Researcher: The target is an (S)-ureidoglycine aminohydrolase cupin domain-containing protein from Pseudomonadota.

Target sequence: MTIQKFADVTTAELPSLDLPGIDALMKDFATQGTSGAPITFGMFRMSSGEPLAYDYEFDEYKLVLEGEIDVKDESGTTTTFTTGDVIQFAKGDKVVFSSASTGLAFYVAQR

Starting minibinder: QESFEEEYERIERPAGSTADQVRLQVRLSQLERQLEEAQARGASEAVQEEIREAMRKVEELKRLAAELARLQAELAQQQ

Predicted structure:
Amino acid sequence: MTIQKFADVTTAELPSLDLPGIDALMKDFATQGTSGAPITFGMFRMSSGEPLAYDYEFDEYKLVLEGEIDVKDESGTTTTFTTGDVIQFAKGDKVVFSSASTGLAFYVAQR
Amino acid sequence: QESFEEEYERIERPAGSTADQVRLQVRLSQLERQLEEAQARGASEAVQEEIREAMRKVEELKRLAAELARLQAELAQQQ
């Protein structure tokens, strides 16, 4: 089978990352291409609270679907991404996620 | 009150999923920041070593999660 539908991904209930003080929800929905360079897609919601520090060990794109997600890089520069913006992450990137309110993103990662 | 072993079984029994690996990477990143902050404020060697020990534990859990994922893939291929 080569075509598959994943319905209602943007409104799916997302589990918490269960990290104290951090209001972040995330779910991987599917992985394909496991015989070579697999890609995984999912949904991520970052809300106000303690920031989420994360060190990337893979390449990923996030597309912000609603709200706002702030990303601080190693230089200390914080960029705000809103609806329609895409964020590029590369293996080795050290970032900090936050939001002044809440932001929802679709992502595809090679992992 | 949960015992250390009960907390360990509940929190640190990863299923090898990518979500579990993400959780562990986040915990490691948090501990690295805590160590930097402790160093910056001149915290004692005992405090710094406590953080390093926690980091080593998280790194070991990441290794075990990767091993579990490999074993689960092998079992899935038997069916």

All structures and binding effects discussed here are computed predictions rather than measurements.

The first mutant changes the binder's threonine 18 to aspartate, arginine 23 to serine and serine 29 to glutamate, all in helix 2. On the target, the threonine hydrogen-bonds to Asp28 and Arg111, the arginine to the Leu17 backbone, and the serine to the Asp55 backbone. What happens?

Modeller: Computed binding goes down, so the starting design remains the incumbent, the best so far. No reliable pose emerges. The new carboxylates may be repelled by the target's Asp28 and Asp55, but the three effects cannot be separated.

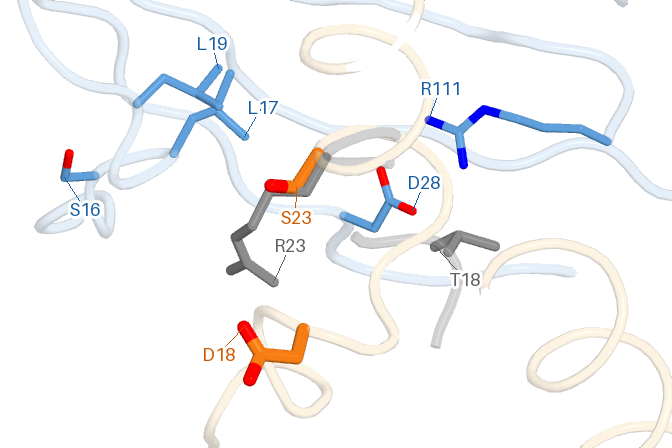
Threonine 18 to aspartate and arginine 23 to serine, overlaid on the earlier pose, with old side chains gray, new ones orange, and target residues including Leu17, Asp28 and Arg111 blue. Each close-up shows one of several predicted models, with close polar atoms joined by dashes; the text follows the consensus of the predictions, so the two can differ.

Researcher: What about valine 22 to leucine, glutamine 25 to methionine and glutamine 30 to tyrosine, along the same helix? Val22 rests on target Met26 and Tyr54, Gln25 shares that tyrosine, and Gln30 grazes target Ile22.

Modeller: Together they are predicted to impair binding, and the incumbent stays. This mutant cannot be placed with confidence either. All three side chains grow, so crowding is a possible cause.

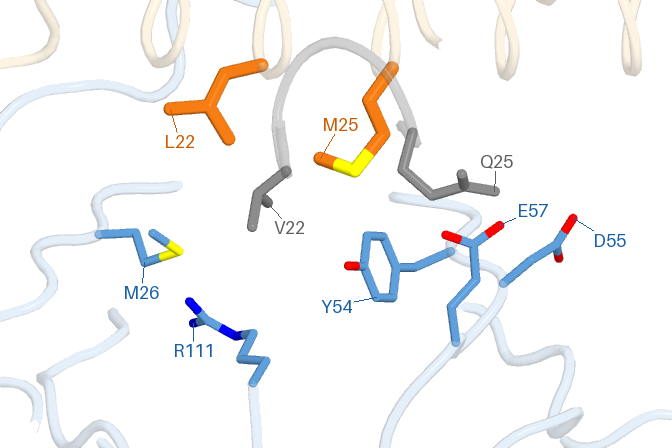
Valine 22 to leucine and glutamine 25 to methionine, overlaid on the earlier pose near target Met26, Tyr54 and Glu57.

Researcher: In the middle of helix 2, Val26 sits against the target's Leu19, Leu52 and Tyr54. How does valine 26 to alanine fare?

Modeller: Computed binding goes up sharply, making this the incumbent. Ala26 keeps only the Tyr54 contact, and binder Arg23 loses its hydrogen bond to target Leu17. However, binder Gln30 now meets target Ala53 and bonds to its backbone, while binder Arg33 forms a salt bridge with target Asp55. The smaller side chain probably lets the helix settle against that strand.

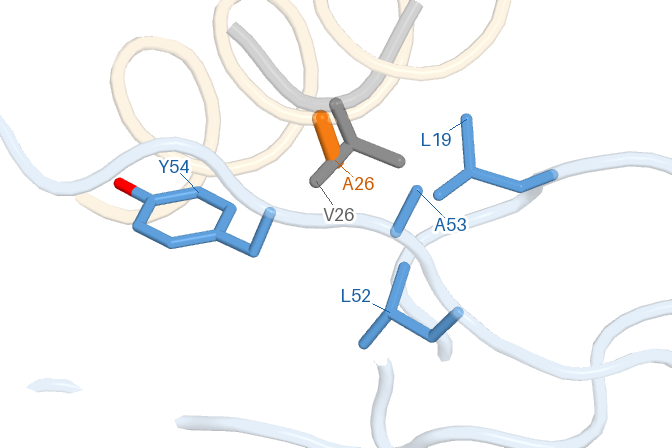
Valine 26 to alanine beside target Leu19, Leu52, Ala53 and Tyr54.

Researcher: With Ala26 in place, what does alanine 19 to arginine do? That helix 2 alanine only brushes target Met26 and Asp28.

Modeller: It is expected to enhance affinity and is carried forward. Arg19 lies against target Pro15 and Met26 and hydrogen-bonds to the Ser16 backbone. Its longer reach seems to outweigh a lost hydrogen bond between binder Ser29 and target Asp55.

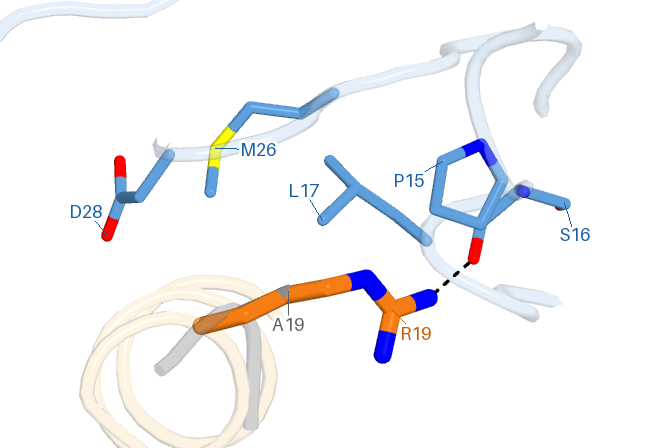
Alanine 19 to arginine with target Pro15, Ser16, Met26 and Asp28.

Researcher: Binder Gln25 now touches target Tyr54 and Glu57 and bonds to the Asp55 backbone. What about glutamine 25 to histidine?

Modeller: Computed binding goes down steeply, so glutamine stays. Histidine keeps those contacts and also presses against Asp55, while binder Arg19 comes away from target Met26. The contacts hardly explain so large a loss, though a rigid ring may fit less comfortably than a flexible amide side chain.

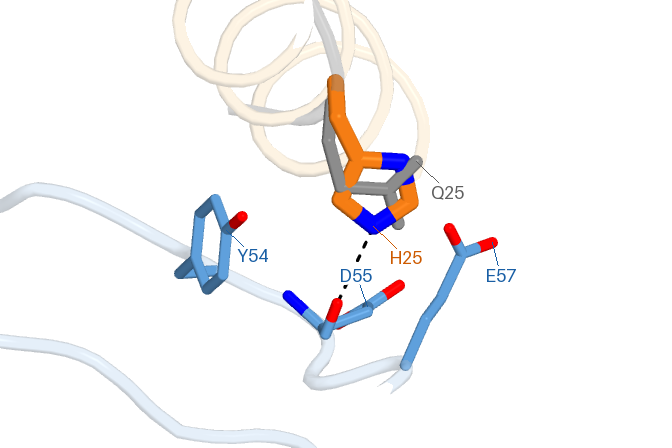
Glutamine 25 to histidine near target Tyr54, Asp55 and Glu57.

Researcher: Another mutant combines threonine 18 to glycine, arginine 19 to methionine and valine 22 to isoleucine. On the target, the threonine bonds to Asp28, the arginine contacts Pro15, Ser16 and Met26, and the valine touches Met26, Tyr54 and Arg111.

Modeller: The combination is predicted to improve binding and becomes the incumbent. Gly18 gives up the hydrogen bond, Met19 lies along target Met26, Lys27 and Asp28, and Ile22 adds target Phe58 to valine's contacts. Binder Arg23 also gains a bond to the target's Ser16 backbone. Fuller hydrophobic packing may be responsible, though no single substitution can take the credit.

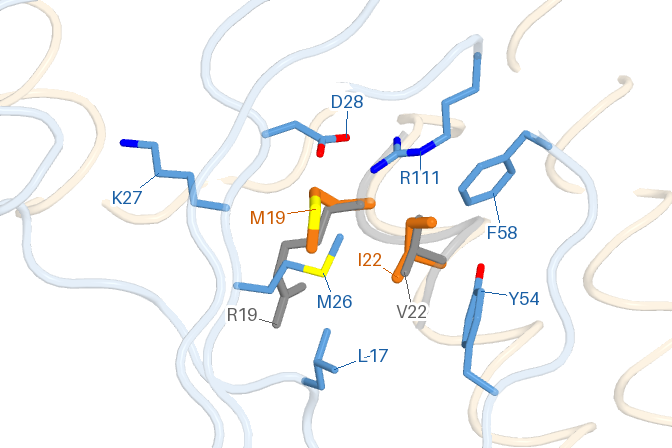
Arginine 19 to methionine and valine 22 to isoleucine with target Met26, Lys27, Asp28, Tyr54 and Phe58.

Researcher: From there, consider tyrosine 8 to glutamine, isoleucine 22 to alanine and glutamate 32 to glycine. Tyr8, in helix 1, has no lasting target contact. Ile22 has the partners just described, and Glu32, in helix 2, pairs with target Lys94 while sitting near the like-charged Asp55.

Modeller: This is expected to reduce affinity greatly and is set aside. The pose shifts, with Gln8 skimming target Thr34 to Gly36, Ala22 keeping only target Met26, and the salt bridge gone. Binder Met19 loses its packing, although Ser29 gains some against target Asp55. Stripping side chains from a hydrophobic patch and a charge pair plausibly hurts, and glycine may loosen the helix.

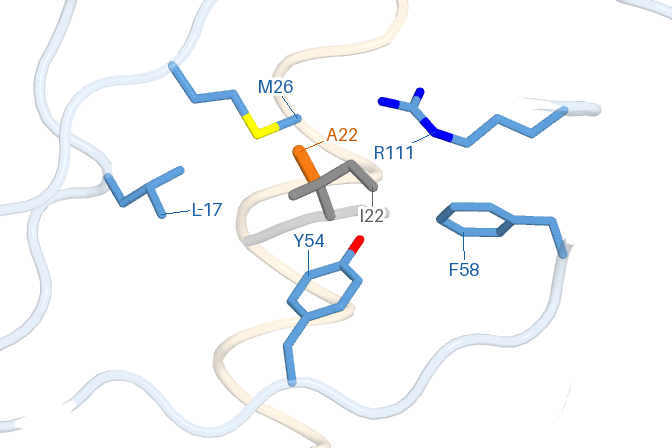
Isoleucine 22 to alanine near target Met26, Tyr54, Phe58 and Arg111.

Researcher: And methionine 19 to glutamine, isoleucine 22 to valine and serine 29 to asparagine? The methionine covers target Met26 to Asp28, the isoleucine reaches as far as Phe58, and the serine touches Ala53 and Tyr54 and bonds to the Asp55 backbone.

Modeller: Computed binding is about the same, so the incumbent holds. Gln19 hydrogen-bonds to the target backbone at Met26 and Asp28, and Asn29 adds a bond to target Asp55. Meanwhile Val22 loses target Phe58, and binder Arg23 and Gln25 lose their bonds to the target backbone. The gains and losses appear to cancel.

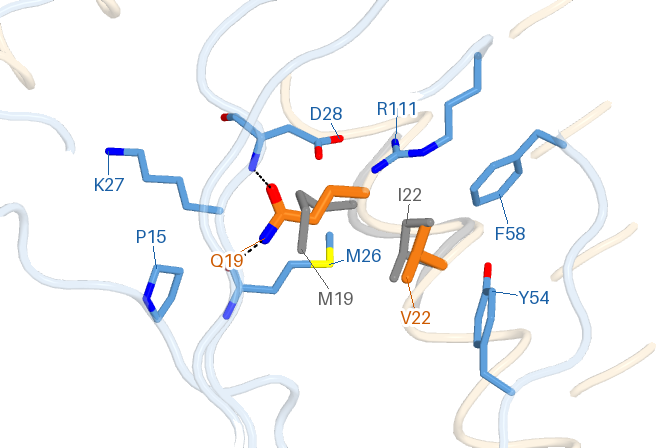
Methionine 19 to glutamine and isoleucine 22 to valine beside target Met26, Asp28, Tyr54 and Phe58.

Researcher: What follows from glutamate 7 to aspartate, isoleucine 22 to methionine and glutamine 25 to leucine? Glu7, in helix 1, has no regular target partner. Ile22 and Gln25 both touch target Tyr54, and Gln25 bonds to the Asp55 backbone.

Modeller: They are predicted to impair binding severely, and none is kept. Met22 loses target Tyr54, and binder Met19 loses target Asp28. Leu25 touches target Tyr54, Glu57 and Phe58, but its side chain cannot hydrogen-bond. The helix 2 substitutions are the likelier causes, since Asp7 stays clear of the target.

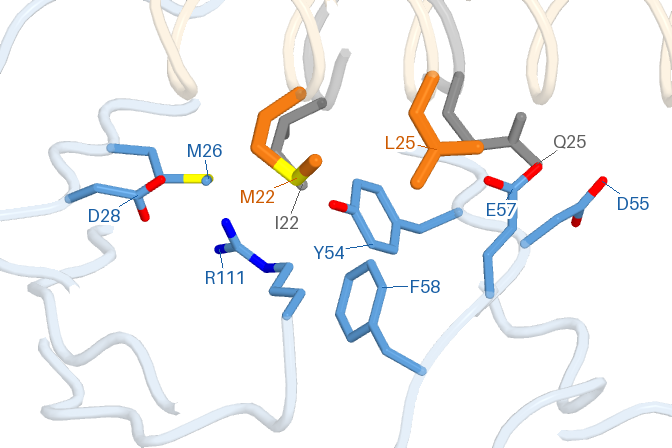
Isoleucine 22 to methionine and glutamine 25 to leucine with target Met26, Tyr54, Asp55 and Phe58.

Researcher: What about tyrosine 8 to valine alone, given that this tyrosine has no steady hold on the target?

Modeller: Predicted affinity hardly moves, and the incumbent stays. Valine finds no partner either, which suggests the ring contributes little.

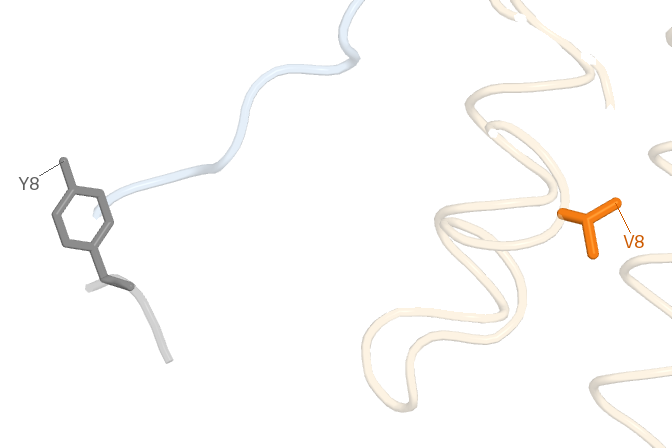
Tyrosine 8 to valine, with the old binder overlaid on the new pose and no target residue close enough to draw.

Researcher: And tyrosine 8 to glutamate, putting a charge at that unengaged position?

Modeller: Computed binding stays level, so it is not adopted. The pose shifts: Glu8 hydrogen-bonds to target Thr34, and binder Ile11 touches target Thr34 and Ser35 and forms a backbone bond with Gly33. Extra contacts in this region apparently bring no net benefit.

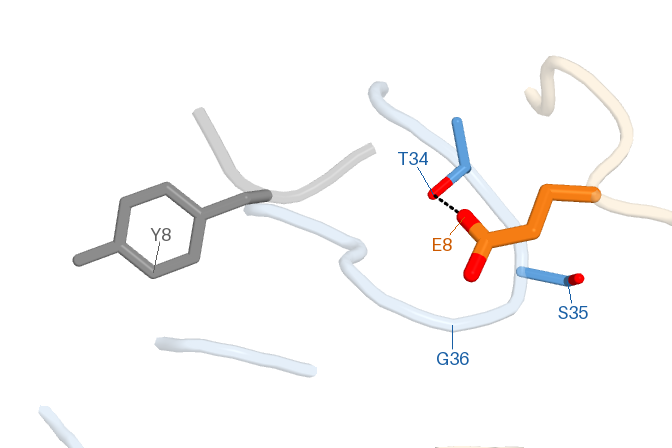
Tyrosine 8 to glutamate near target Thr34, Ser35 and Gly36, with the old binder overlaid on the new pose.

Researcher: Back in helix 2, Ala26 rests against target Tyr54. What does alanine 26 to aspartate do?

Modeller: A large drop in affinity is expected, and alanine is retained. There is no trustworthy pose to inspect, but burying a charge beside the target's Leu19, Leu52 and Tyr54 would probably be costly.

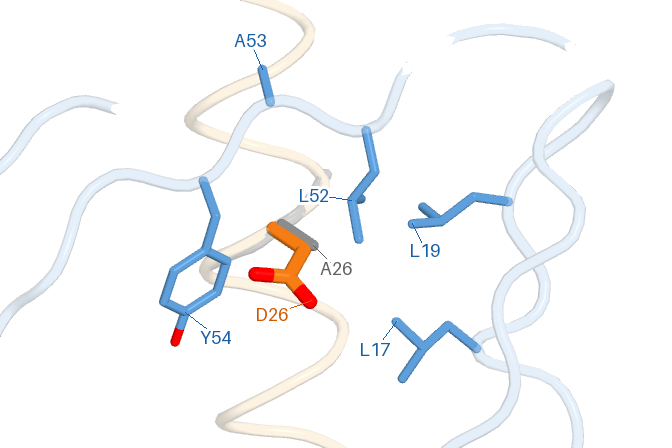
Alanine 26 to aspartate, overlaid on the earlier pose near target Leu19, Leu52 and Tyr54.

Researcher: Take isoleucine 22 to valine, alanine 26 to valine and lysine 57 to arginine. The isoleucine contacts target Met26, Tyr54, Phe58 and Arg111, the alanine contacts Tyr54, and the lysine, in helix 3, lies outside the interface.

Modeller: Computed binding goes down, leaving the incumbent in place. Val22 loses target Phe58 and Arg111, and Arg57 stays unengaged. Val26 regains target Leu19 and Leu52, yet binder Arg23 and Gln30 lose contacts. Given the earlier single substitution at 26, valine may be propping the helix away, although position 22 could contribute too.

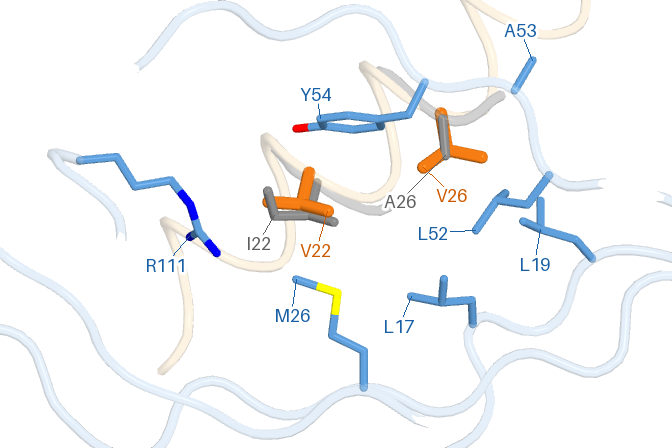
Isoleucine 22 to valine and alanine 26 to valine beside target Leu19, Met26, Leu52 and Tyr54.

Researcher: How about tyrosine 8 to phenylalanine, removing a hydroxyl that has no regular target partner?

Modeller: No real change in affinity is predicted, and tyrosine stays. Phe8 also makes no lasting contact, so the hydroxyl seems dispensable.

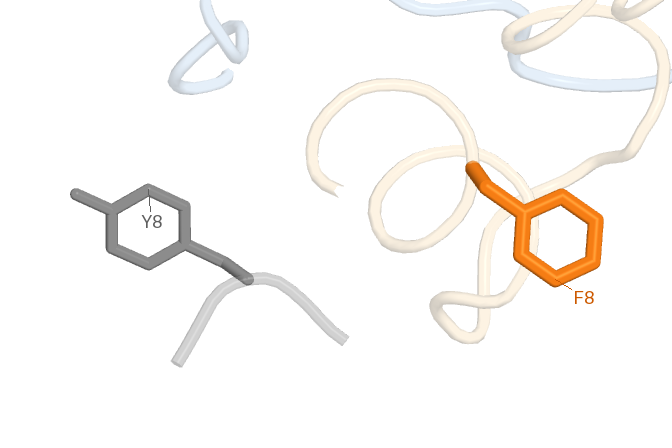
Tyrosine 8 to phenylalanine, with the old binder overlaid on the new pose and no target residue in drawing range.

Researcher: And tyrosine 8 to leucine, at the same idle site?

Modeller: The mutant roughly matches the incumbent in computed binding and does not replace it. Leucine gains no steady contact, consistent with a tolerant position outside the main interface.

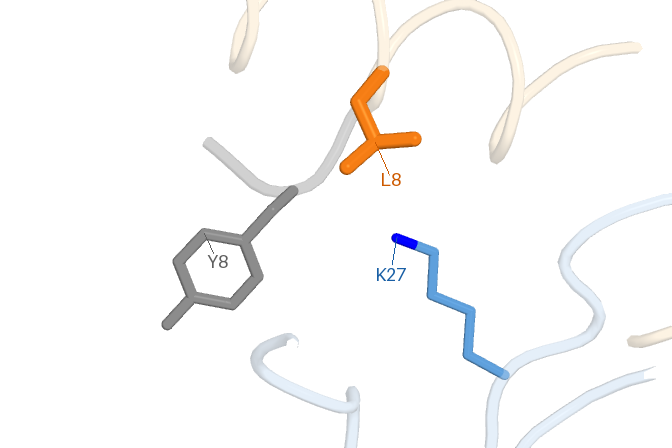
Tyrosine 8 to leucine with target Lys27, the old binder overlaid on the new pose.

Researcher: Alanine 26 to glycine removes the methyl group that meets target Tyr54. What is the result?

Modeller: It is predicted to impair binding heavily, so Ala26 remains. Gly26 only grazes target Leu19, Ala53 and Tyr54, and binder Arg33 loses a bond to the target's Val95 backbone. Alanine probably fills a space too tight for valine, while also supporting the helix better than glycine.

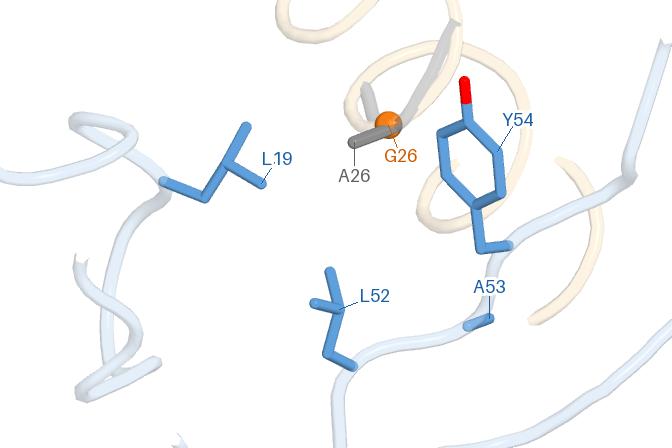
Alanine 26 to glycine near target Leu19, Leu52, Ala53 and Tyr54.

Researcher: What of glutamate 7 to isoleucine, where the helix 1 glutamate makes no persistent target contact?

Modeller: Computed binding is essentially unchanged, and the incumbent stands. Ile7 does not engage the target either, which likely explains why losing the charge matters so little.

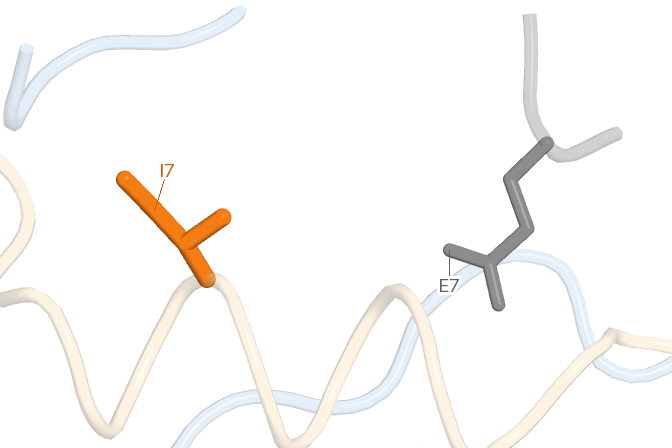
Glutamate 7 to isoleucine, with the old binder overlaid on the new pose and no target residue near enough to show.

Researcher: Arg13 sits in a binder loop without a stable target partner. How does arginine 13 to lysine fare?

Modeller: Expected affinity is much the same, so arginine is kept. Lysine preserves the charge and likewise forms no lasting contact, presumably leaving the interface undisturbed.

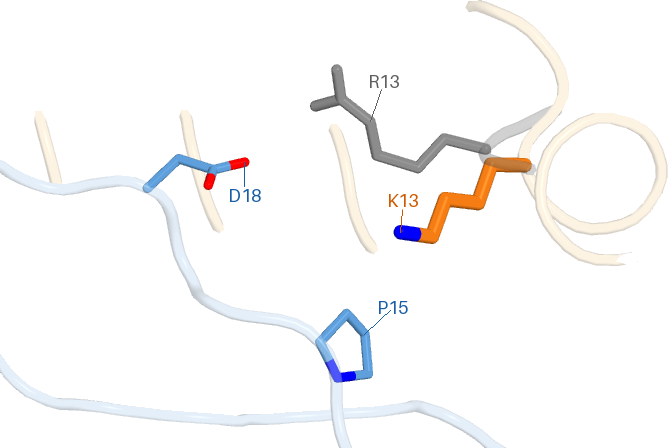
Arginine 13 to lysine with target Pro15 and Asp18.

Researcher: Which design comes out best overall?

Modeller: The incumbent carrying threonine 18 to glycine, alanine 19 to methionine, valine 22 to isoleucine and valine 26 to alanine. It is predicted to bind far better than the start, with a confidently modelled interface.

Final sequence: QESFEEEYERIERPAGSGMDQIRLQARLSQLERQLEEAQARGASEAVQEEIREAMRKVEELKRLAAELARLQAELAQQQ

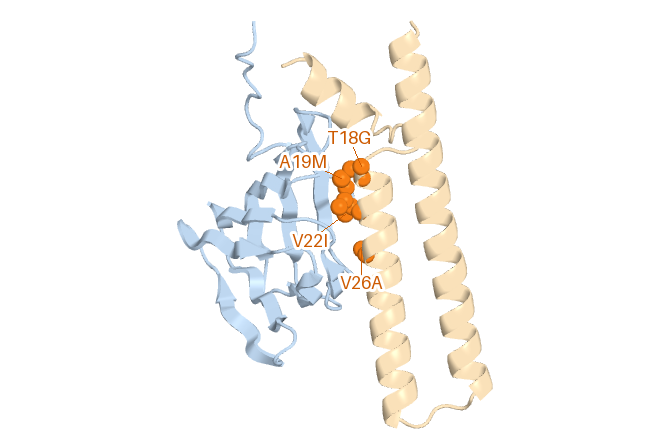
The whole final complex, with the target pale blue, the binder pale orange and side chains that differ from the start as orange spheres.

Researcher: What does this target want from a binder?

Modeller: The predictions favor a helix seated closely against the target strand around Tyr54. The clearest preference is alanine at binder position 26. They also favor isoleucine at 22, spanning target Met26, Tyr54, Phe58 and Arg111, although that evidence comes from combined substitutions. Position 19 suits a long side chain reaching target Met26, whether methionine, glutamine or arginine.

Polar contacts surround this core. Binder Arg23, Gln25, Ser29, Gln30 and Arg33 hydrogen-bond to the target backbone, while binder Arg23, Glu32, Arg33 and Lys62 form salt bridges with target Asp18, Lys94, Asp55 and Glu57, respectively. Single substitutions at binder positions 7, 8 and 13 make little computed difference.

The predictions argue against valine, glycine or aspartate at 26 and histidine at 25. Less certainly, because several residues change together, they also disfavor alanine, leucine or methionine at 22, hydrophobic replacements for Gln25, and new acidic side chains facing the target's Asp28 and Asp55.